Nanobody design against a TetR-like C-terminal domain

The target is a TetR-like C-terminal domain-containing protein from Streptosporangiaceae.

Target sequence: MPDRIAGWERLFDHVDRHHRLYAALLGRRGDPSFSARLREHCVELARDRLRNVRDHNASDTGQEMPPGELELVFAANLTLTAIIWWLEQHRPLPARQMAEAVVRFATQGYFGALSLDVLPPRP

Starting nanobody, numbered sequentially along the chain: QVQLQESGGGLVEAGGSLRLSCLGSGLTFTFDIMGWFRQAPGKEREFVASIGEDGITINYADSVKGRFTISRDNAKNTVYLQMSSLKPEDTAVYYCAGIFKDFYLVWGQGTQVTVSS

Backbone model:
Amino acid sequence: MPDRIAGWERLFDHVDRHHRLYAALLGRRGDPSFSARLREHCVELARDRLRNVRDHNASDTGQEMPPGELELVFAANLTLTAIIWWLEQHRPLPARQMAEAVVRFATQGYFGALSLDVLPPRP
Amino acid sequence: QVQLQESGGGLVEAGGSLRLSCLGSGLTFTFDIMGWFRQAPGKEREFVASIGEDGITINYADSVKGRFTISRDNAKNTVYLQMSSLKPEDTAVYYCAGIFKDFYLVWGQGTQVTVSS
Repeated sequence: MPDRIAGWERLFDHVDRHHRLYAALLGRRGDPSFSARLREHCVELARDRLRNVRDHNASDTGQEMPPGELELVFAANLTLTAIIWWLEQHRPLPARQMAEAVVRFATQGYFGALSLDVLPPRP
Repeated sequence: QVQLQESGGGLVEAGGSLRLSCLGSGLTFTFDIMGWFRQAPGKEREFVASIGEDGITINYADSVKGRFTISRDNAKNTVYLQMSSLKPEDTAVYYCAGIFKDFYLVWGQGTQVTVSS
């Protein structure tokens, strides 16, 4: 479903439309505060995505899981790094493919952490 | 409603100077980043210069470095572009841009700069 990555796709579309500004702003001589604001936005995207996934998966149990702040920070920095790489490479992939790749990698990291929590202890 | 309005464009001879202004309105606070872009006929819009809220973090495109100076007056919500040693290649519509609130990007409507040889 496009909606499950819609926030990331909108972000990459926006960066694509304004790539010269963002390339200048995120480059070696960019604005010191700009990447921090972009990172904060990426944290919110990841938080919203995680909340929506948990609501869908837990609808019949009512079980709540707290957000993984570390995992959200990882997802945000992955997204920021992907944007910077994409701009440096002159945008070799469409925005939707970038969004899909970032979300796929981020969700595999979340599930990996959960799998470690369920492993039985050694005798 | 946040708006940016450019002024100061016009016709100038090669080697001349112009000063563009861009006034922000509809704001209760300043833009985090303001900048200038330009678009010549048949070309993509290109980055010219940007300036951060501190007035110190400044970036120029290589094609204008040394000839153009960006500055801002946060009290007036205004950014300026002083253009000197103008060339016919600088002919374009010049657009002001501002970023605030988590990447909210605002564009002005543009002002024509024409440099005659």

All structures and binding effects here are computed, not measured, and may be mistaken.

The first step makes I33F in the nanobody's CDR1 and N59T in CDR2. The starting design has no reliable placement on the target, so neither old residue has known partners. The pair is expected to hurt. The variant's placement is also uncertain, leaving no contacts to explain the result, and the starting design remains the incumbent, the best so far.

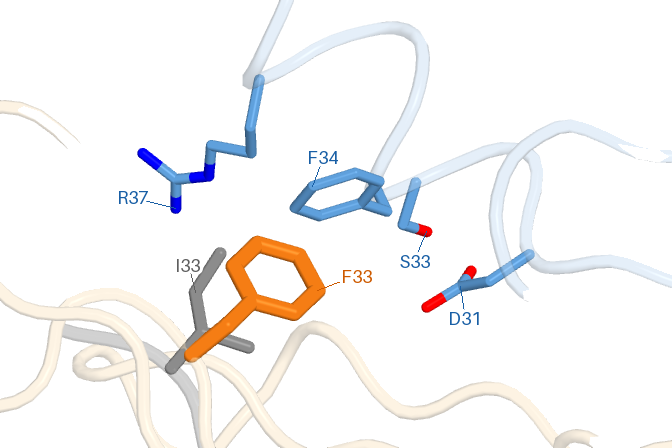
I33F near target D31, S33, F34 and R37, with the old binder laid onto the new pose, the old side chain gray, the new one orange and target residues blue. The close-ups each come from a single predicted structure, whose polar contacts are dashed; the description keeps to bonds found in a majority of the models.

The next step, again from the unplaced starting design, combines D32E and I33M in CDR1, I56R in CDR2 and L105P in CDR3. This is a better predicted binder and becomes the incumbent. It settles on a helical patch, where E32 forms a salt bridge with target R37, M33 rests against target F34, and P105 lies against target H14, H18 and L21. R56 finds no lasting partner. Charge pairing beside nonpolar packing plausibly anchors the pose, though no single substitution can take the credit.

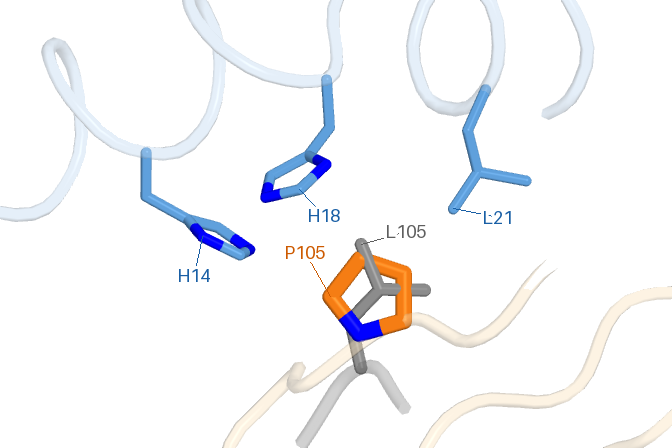
L105P beside target H14, H18 and L21.

E32Q, N59R, I99F and P105L follow. In the incumbent, E32 pairs with target R37, and N59 hydrogen-bonds to target D31 and S33. I99 in CDR3 touches target L21 and F34, while P105 meets target H14, H18 and L21. The set is expected to hurt badly and is dropped. The model can no longer place the nanobody with confidence. Losing the negative charge, replacing a compact hydrogen-bonding group and enlarging two packed side chains could each contribute.

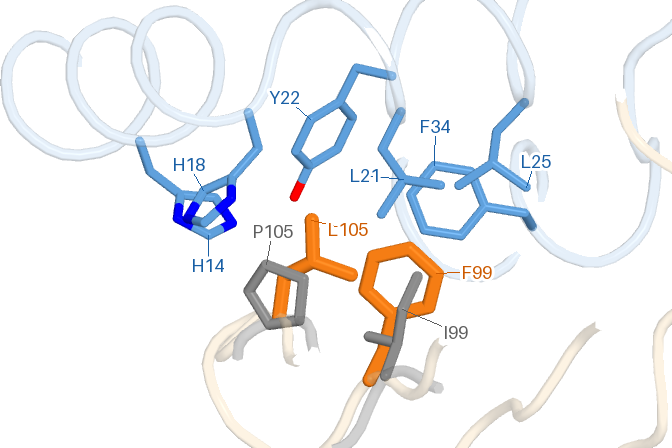
P105L and I99F with target H14, H18, L21, Y22, L25 and F34.

Two CDR3 substitutions come next, F103L and P105V. F103 makes a backbone hydrogen bond to target H14 and lays its ring against target F34, R37, L38 and H41. P105 still sits by target H14, H18 and L21. Together they are expected to help, and both are kept. L103 retains the backbone bond but touches only H14 and H41, and V105 covers H18 and L21. The nanobody's M33 and framework F47 both gain contact with target L25, so the benefit may come from a shift in how the whole domain sits.

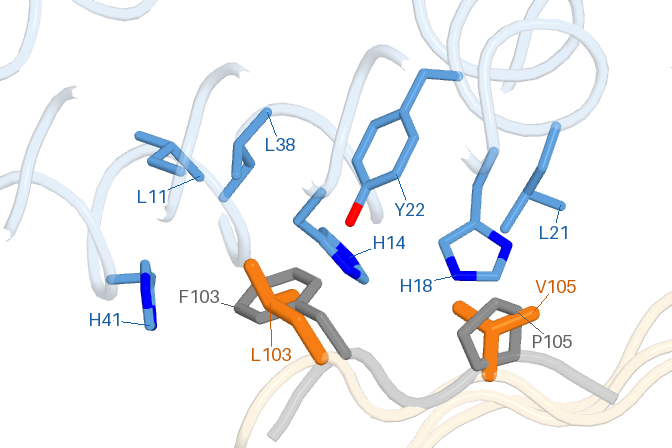
F103L and P105V among target H14, H18, L21, L38 and H41.

The following step makes E32L, N59G, I99V and V105H. These replace the salt bridge to target R37, the hydrogen bonds to target D31 and S33, and the side chains on either side of target L21. The result is a much poorer predicted binder, and the incumbent stands. No dependable pose remains. Leucine and glycine cannot supply the polar side-chain interactions, valine has less reach than isoleucine, and histidine brings polarity to a nonpolar contact, so there are several possible causes.

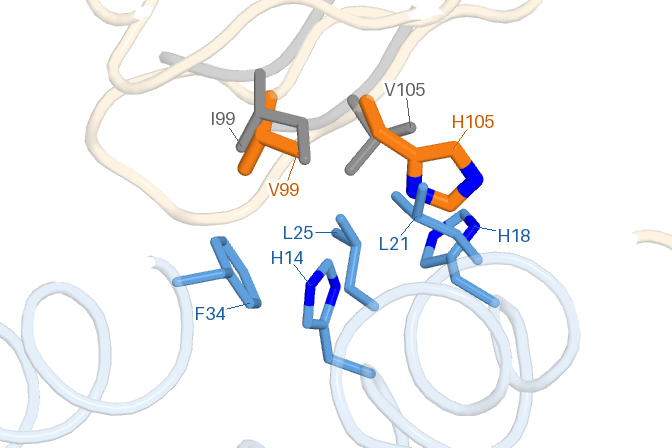
V105H and I99V near target H14, H18, L21, L25 and F34.

S50I in CDR2 is then paired with V105S. S50 hydrogen-bonds to target D31, and V105 rests on target H18 and L21. A large loss in binding is predicted, so neither is kept. The placement becomes uncertain. Each substitution seems to oppose the local chemistry, putting a hydrocarbon beside an aspartate and a hydroxyl beside a leucine.

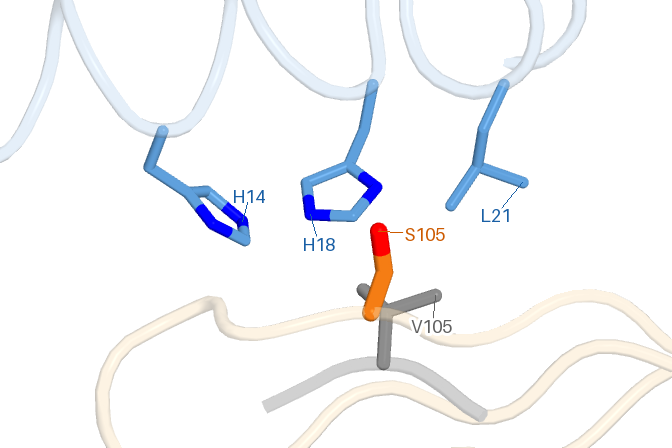
V105S next to target H14, H18 and L21.

Another step tries E32D, M33I and V105L. E32 holds target R37 by a salt bridge and a backbone hydrogen bond, M33 touches target L25 and F34, and V105 touches target H18 and L21. The trio is expected to hurt considerably and is set aside. No trustworthy pose emerges. Charge and nonpolar character are conserved, which points to shape: isoleucine is shorter and stiffer than methionine, and leucine extends further than valine.

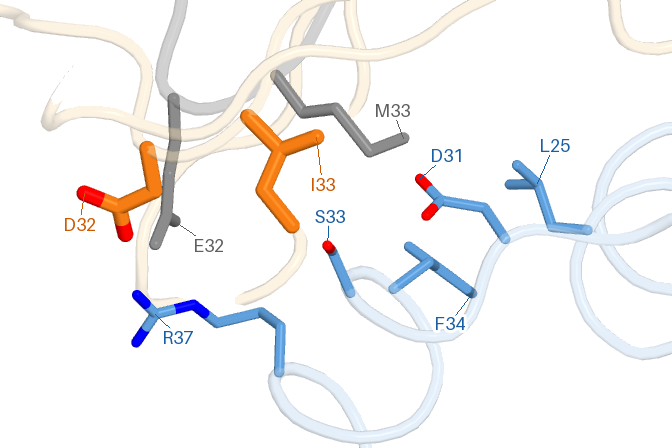
M33I and E32D by target L25, D31, S33, F34 and R37.

L103Y and V105L are tried together. L103 lies between target H14 and H41, its backbone bonded to H14, and V105 contacts target H18 and L21. This variant is a far poorer predicted binder, and the incumbent is unchanged. Its position on the target is unresolved. Phenylalanine has already fitted at 103, so tyrosine's hydroxyl is a likelier problem than its ring, although leucine at 105 could be responsible instead.

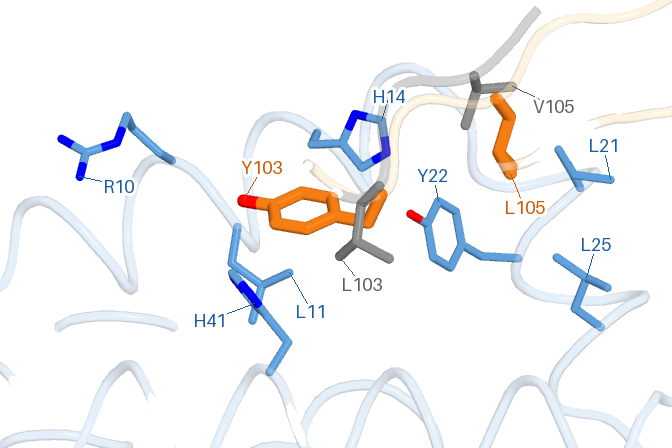
L103Y and V105L near target L11, H14, L21, Y22 and H41.

L103Y next appears with M33K, replacing the leucine by target H14 and H41 and the methionine on target L25 and F34. The combination is expected to hurt severely and is discarded. Again the model cannot settle on a pose. Lysine would bring a positive charge to a nonpolar patch close to target R37, but the tyrosine remains a suspect too.

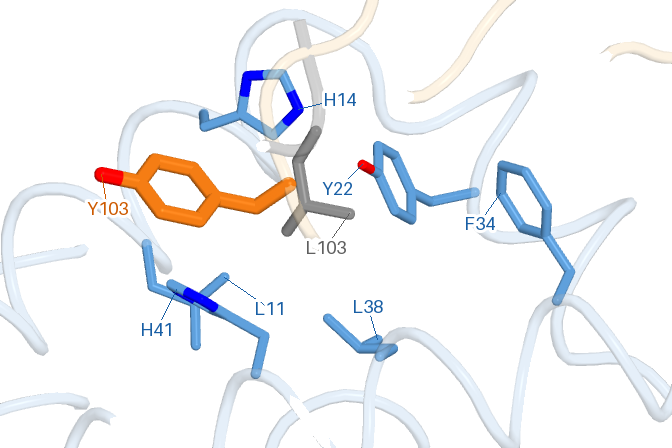
L103Y with target H14, Y22, F34, L38 and H41.

The next pair is I99M and L103F. I99 touches target L21 and F34, and L103 touches target H14 and H41. The variant is a poorer predicted binder, so the incumbent stays. F103 adds contact with target F34 and L38, but M99 loses target L21, and the nanobody's E32 no longer packs against target R37. These losses may outweigh the ring's broader contact.

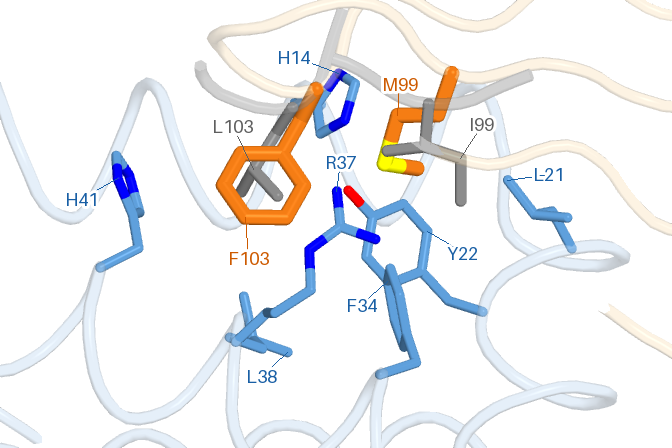
L103F and I99M among target H14, L21, F34, L38 and H41.

L103F is then combined with E32D and Y104R. E32 is bonded to target R37, L103 sits by target H14 and H41, and Y104 has no consistent target partner. These substitutions are expected to help, and all are carried forward. D32 keeps the salt bridge without the backbone hydrogen bond, F103 spreads over target F34, R37, L38 and H41, and R104 stays clear of the target. The ring may pay off now that I99 is retained, though the other substitutions could matter. Aspartate at 32 is evidently tolerated here.

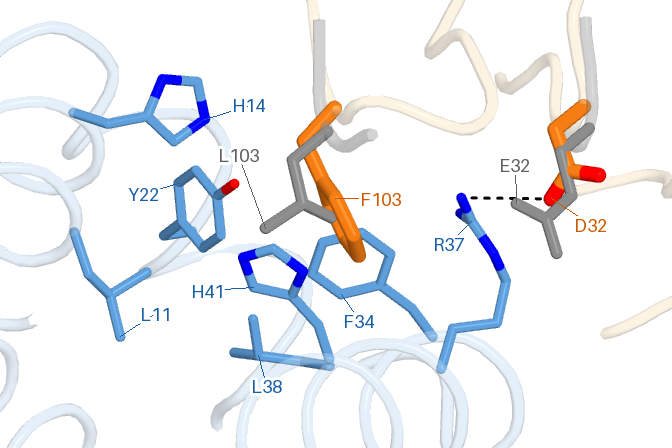
L103F and E32D with target H14, F34, R37, L38 and H41.

The neighbouring substitutions D102F and F103H follow. D102 makes no persistent contact, whereas F103 occupies the patch around target F34, R37, L38 and H41 and bonds to target H14 through its backbone. A better predicted binder results and becomes the incumbent. F102 takes over both the patch and the backbone bond, and also reaches target Y22, while H103 only grazes H14. The nanobody's I99 gains Y22 as well, and its D32 loses packing against R37. The loop appears to shift by one residue, perhaps seating a phenylalanine more fully between the helices.

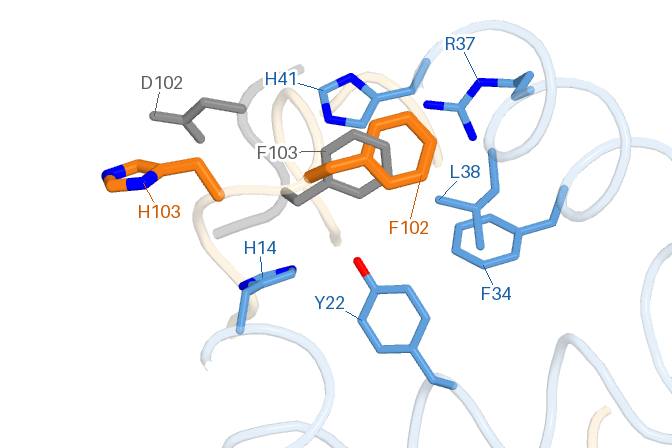
F103H and D102F by target H14, Y22, F34, R37, L38 and H41, with the old binder laid onto the new pose.

G55R in CDR2 is tested with V105P. G55 has no regular target contact, and V105 lies on target H18 and L21. The pair is expected to hurt greatly and is not kept. The pose becomes unreliable. Proline worked at 105 earlier, so either the rearranged CDR3 no longer accommodates it or CDR2 depends on glycine's backbone freedom.

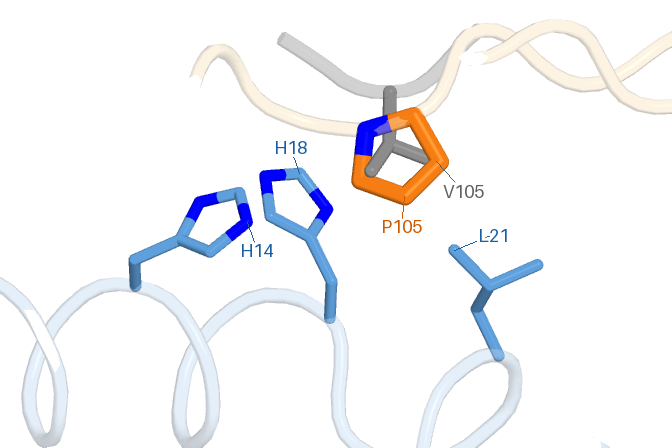
V105P near target H14, H18 and L21, with the variant laid onto the incumbent's pose.

The next step makes I99F and H103Y. I99 nestles against target L21, Y22 and F34, and H103 just brushes target H14. This is a poorer predicted binder, and the incumbent holds. F99 keeps only F34, Y103 remains peripheral, and the nanobody's F47 picks up target A24. As with methionine, the replacement at 99 loses L21, suggesting that isoleucine's branched shape matters more than bulk.

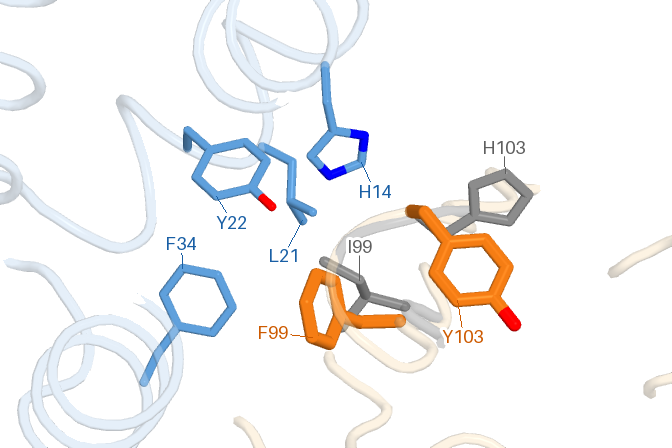
I99F and H103Y with target H14, L21, Y22 and F34.

G55R and V105P are then joined by H103F. G55 has no steady partner, H103 skims target H14, and V105 touches target H18 and L21. Predicted binding falls steeply, and the variant is dropped. It has no credible placement. A phenylalanine at 103 does not rescue the other two substitutions, whose separate effects remain unknown.

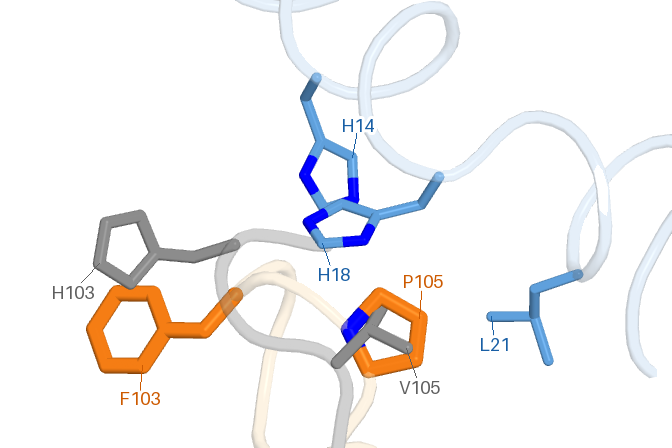
V105P and H103F near target H14, H18 and L21, with the variant laid onto the incumbent's pose.

M33I, F102Y and V105L come next. M33 touches target L25, F34 and R37, F102 fills the space among target Y22, F34, R37, L38 and H41, and V105 meets target H18 and L21. They are expected to hurt a great deal, leaving the incumbent in place. The model gives no firm pose. A hydroxyl may be hard to bury at 102, but M33I and V105L have also appeared together in an earlier loss.

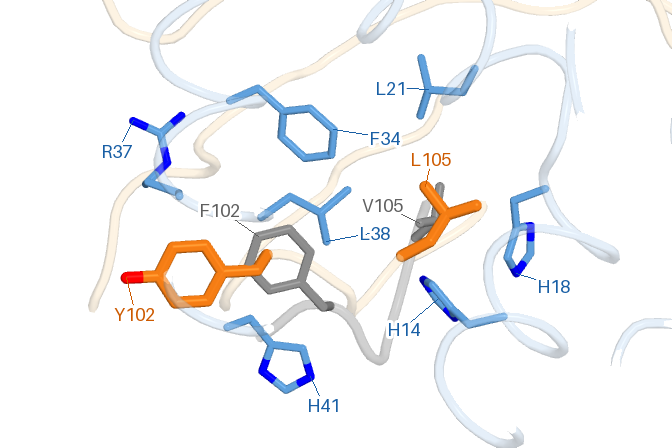
F102Y and V105L among target H14, H18, L21, F34, L38 and H41.

Another step pairs T57N in CDR2 with F102H. T57 lightly touches target S33, while F102 sits among target Y22, F34, R37, L38 and H41. The outcome is a far poorer predicted binder, which is not kept. Its placement is uncertain. A smaller, more polar ring in the main hydrophobic site is the likelier cause, though T57N cannot be excluded.

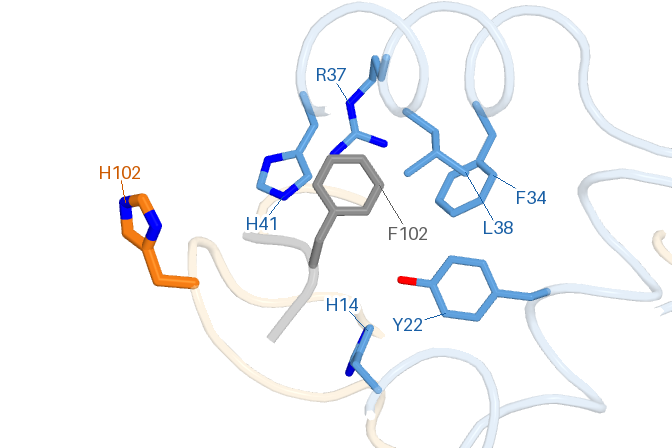
F102H by target H14, Y22, F34, R37, L38 and H41, with the variant laid onto the incumbent's pose.

The best design overall is the incumbent produced by D102F and F103H. It differs from the start by I33M, I56R, D102F, F103H, Y104R and L105V, has a confidently modelled interface, and is a far better predicted binder.

Final nanobody: QVQLQESGGGLVEAGGSLRLSCLGSGLTFTFDMMGWFRQAPGKEREFVASIGEDGRTINYADSVKGRFTISRDNAKNTVYLQMSSLKPEDTAVYYCAGIFKFHRVVWGQGTQVTVSS

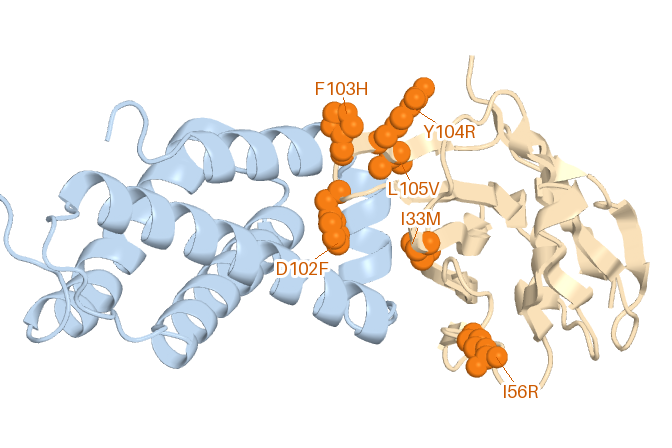
The whole final complex, with the target pale blue, the nanobody pale orange and side chains that differ from the start as orange spheres.

The predictions favor a binder that covers the target's nonpolar helical surface with closely fitting side chains. They favor phenylalanine at nanobody position 102, among target Y22, F34, R37, L38 and H41, with its backbone bonded to target H14. Around it, they favor isoleucine at 99 against target L21, Y22 and F34, flexible methionine at 33 against target L25, F34 and R37, and compact valine at 105 against target H18 and L21. Framework residues F37, F47 and W107 extend this surface over target L21, A24 and L25.

At the polar edge, the predictions favor keeping the nanobody's S50 and N59 for hydrogen bonds to target D31, with N59 also bonding to target S33. An acid at 32 is present in every confidently placed design, although its contact with target R37 is not prominent in the final one. The nanobody's R56, H103 and R104 contribute little direct contact, and its R45 lies near the like-charged target R20, an untested possible weakness.

The predictions disfavor tyrosine or histidine in place of the anchoring phenylalanine, the replacements tried at 33 and 99, leucine or polar residues at 105, and G55R together with V105P. Since every step changes several residues, these cautions rest on combinations and not on isolated substitutions.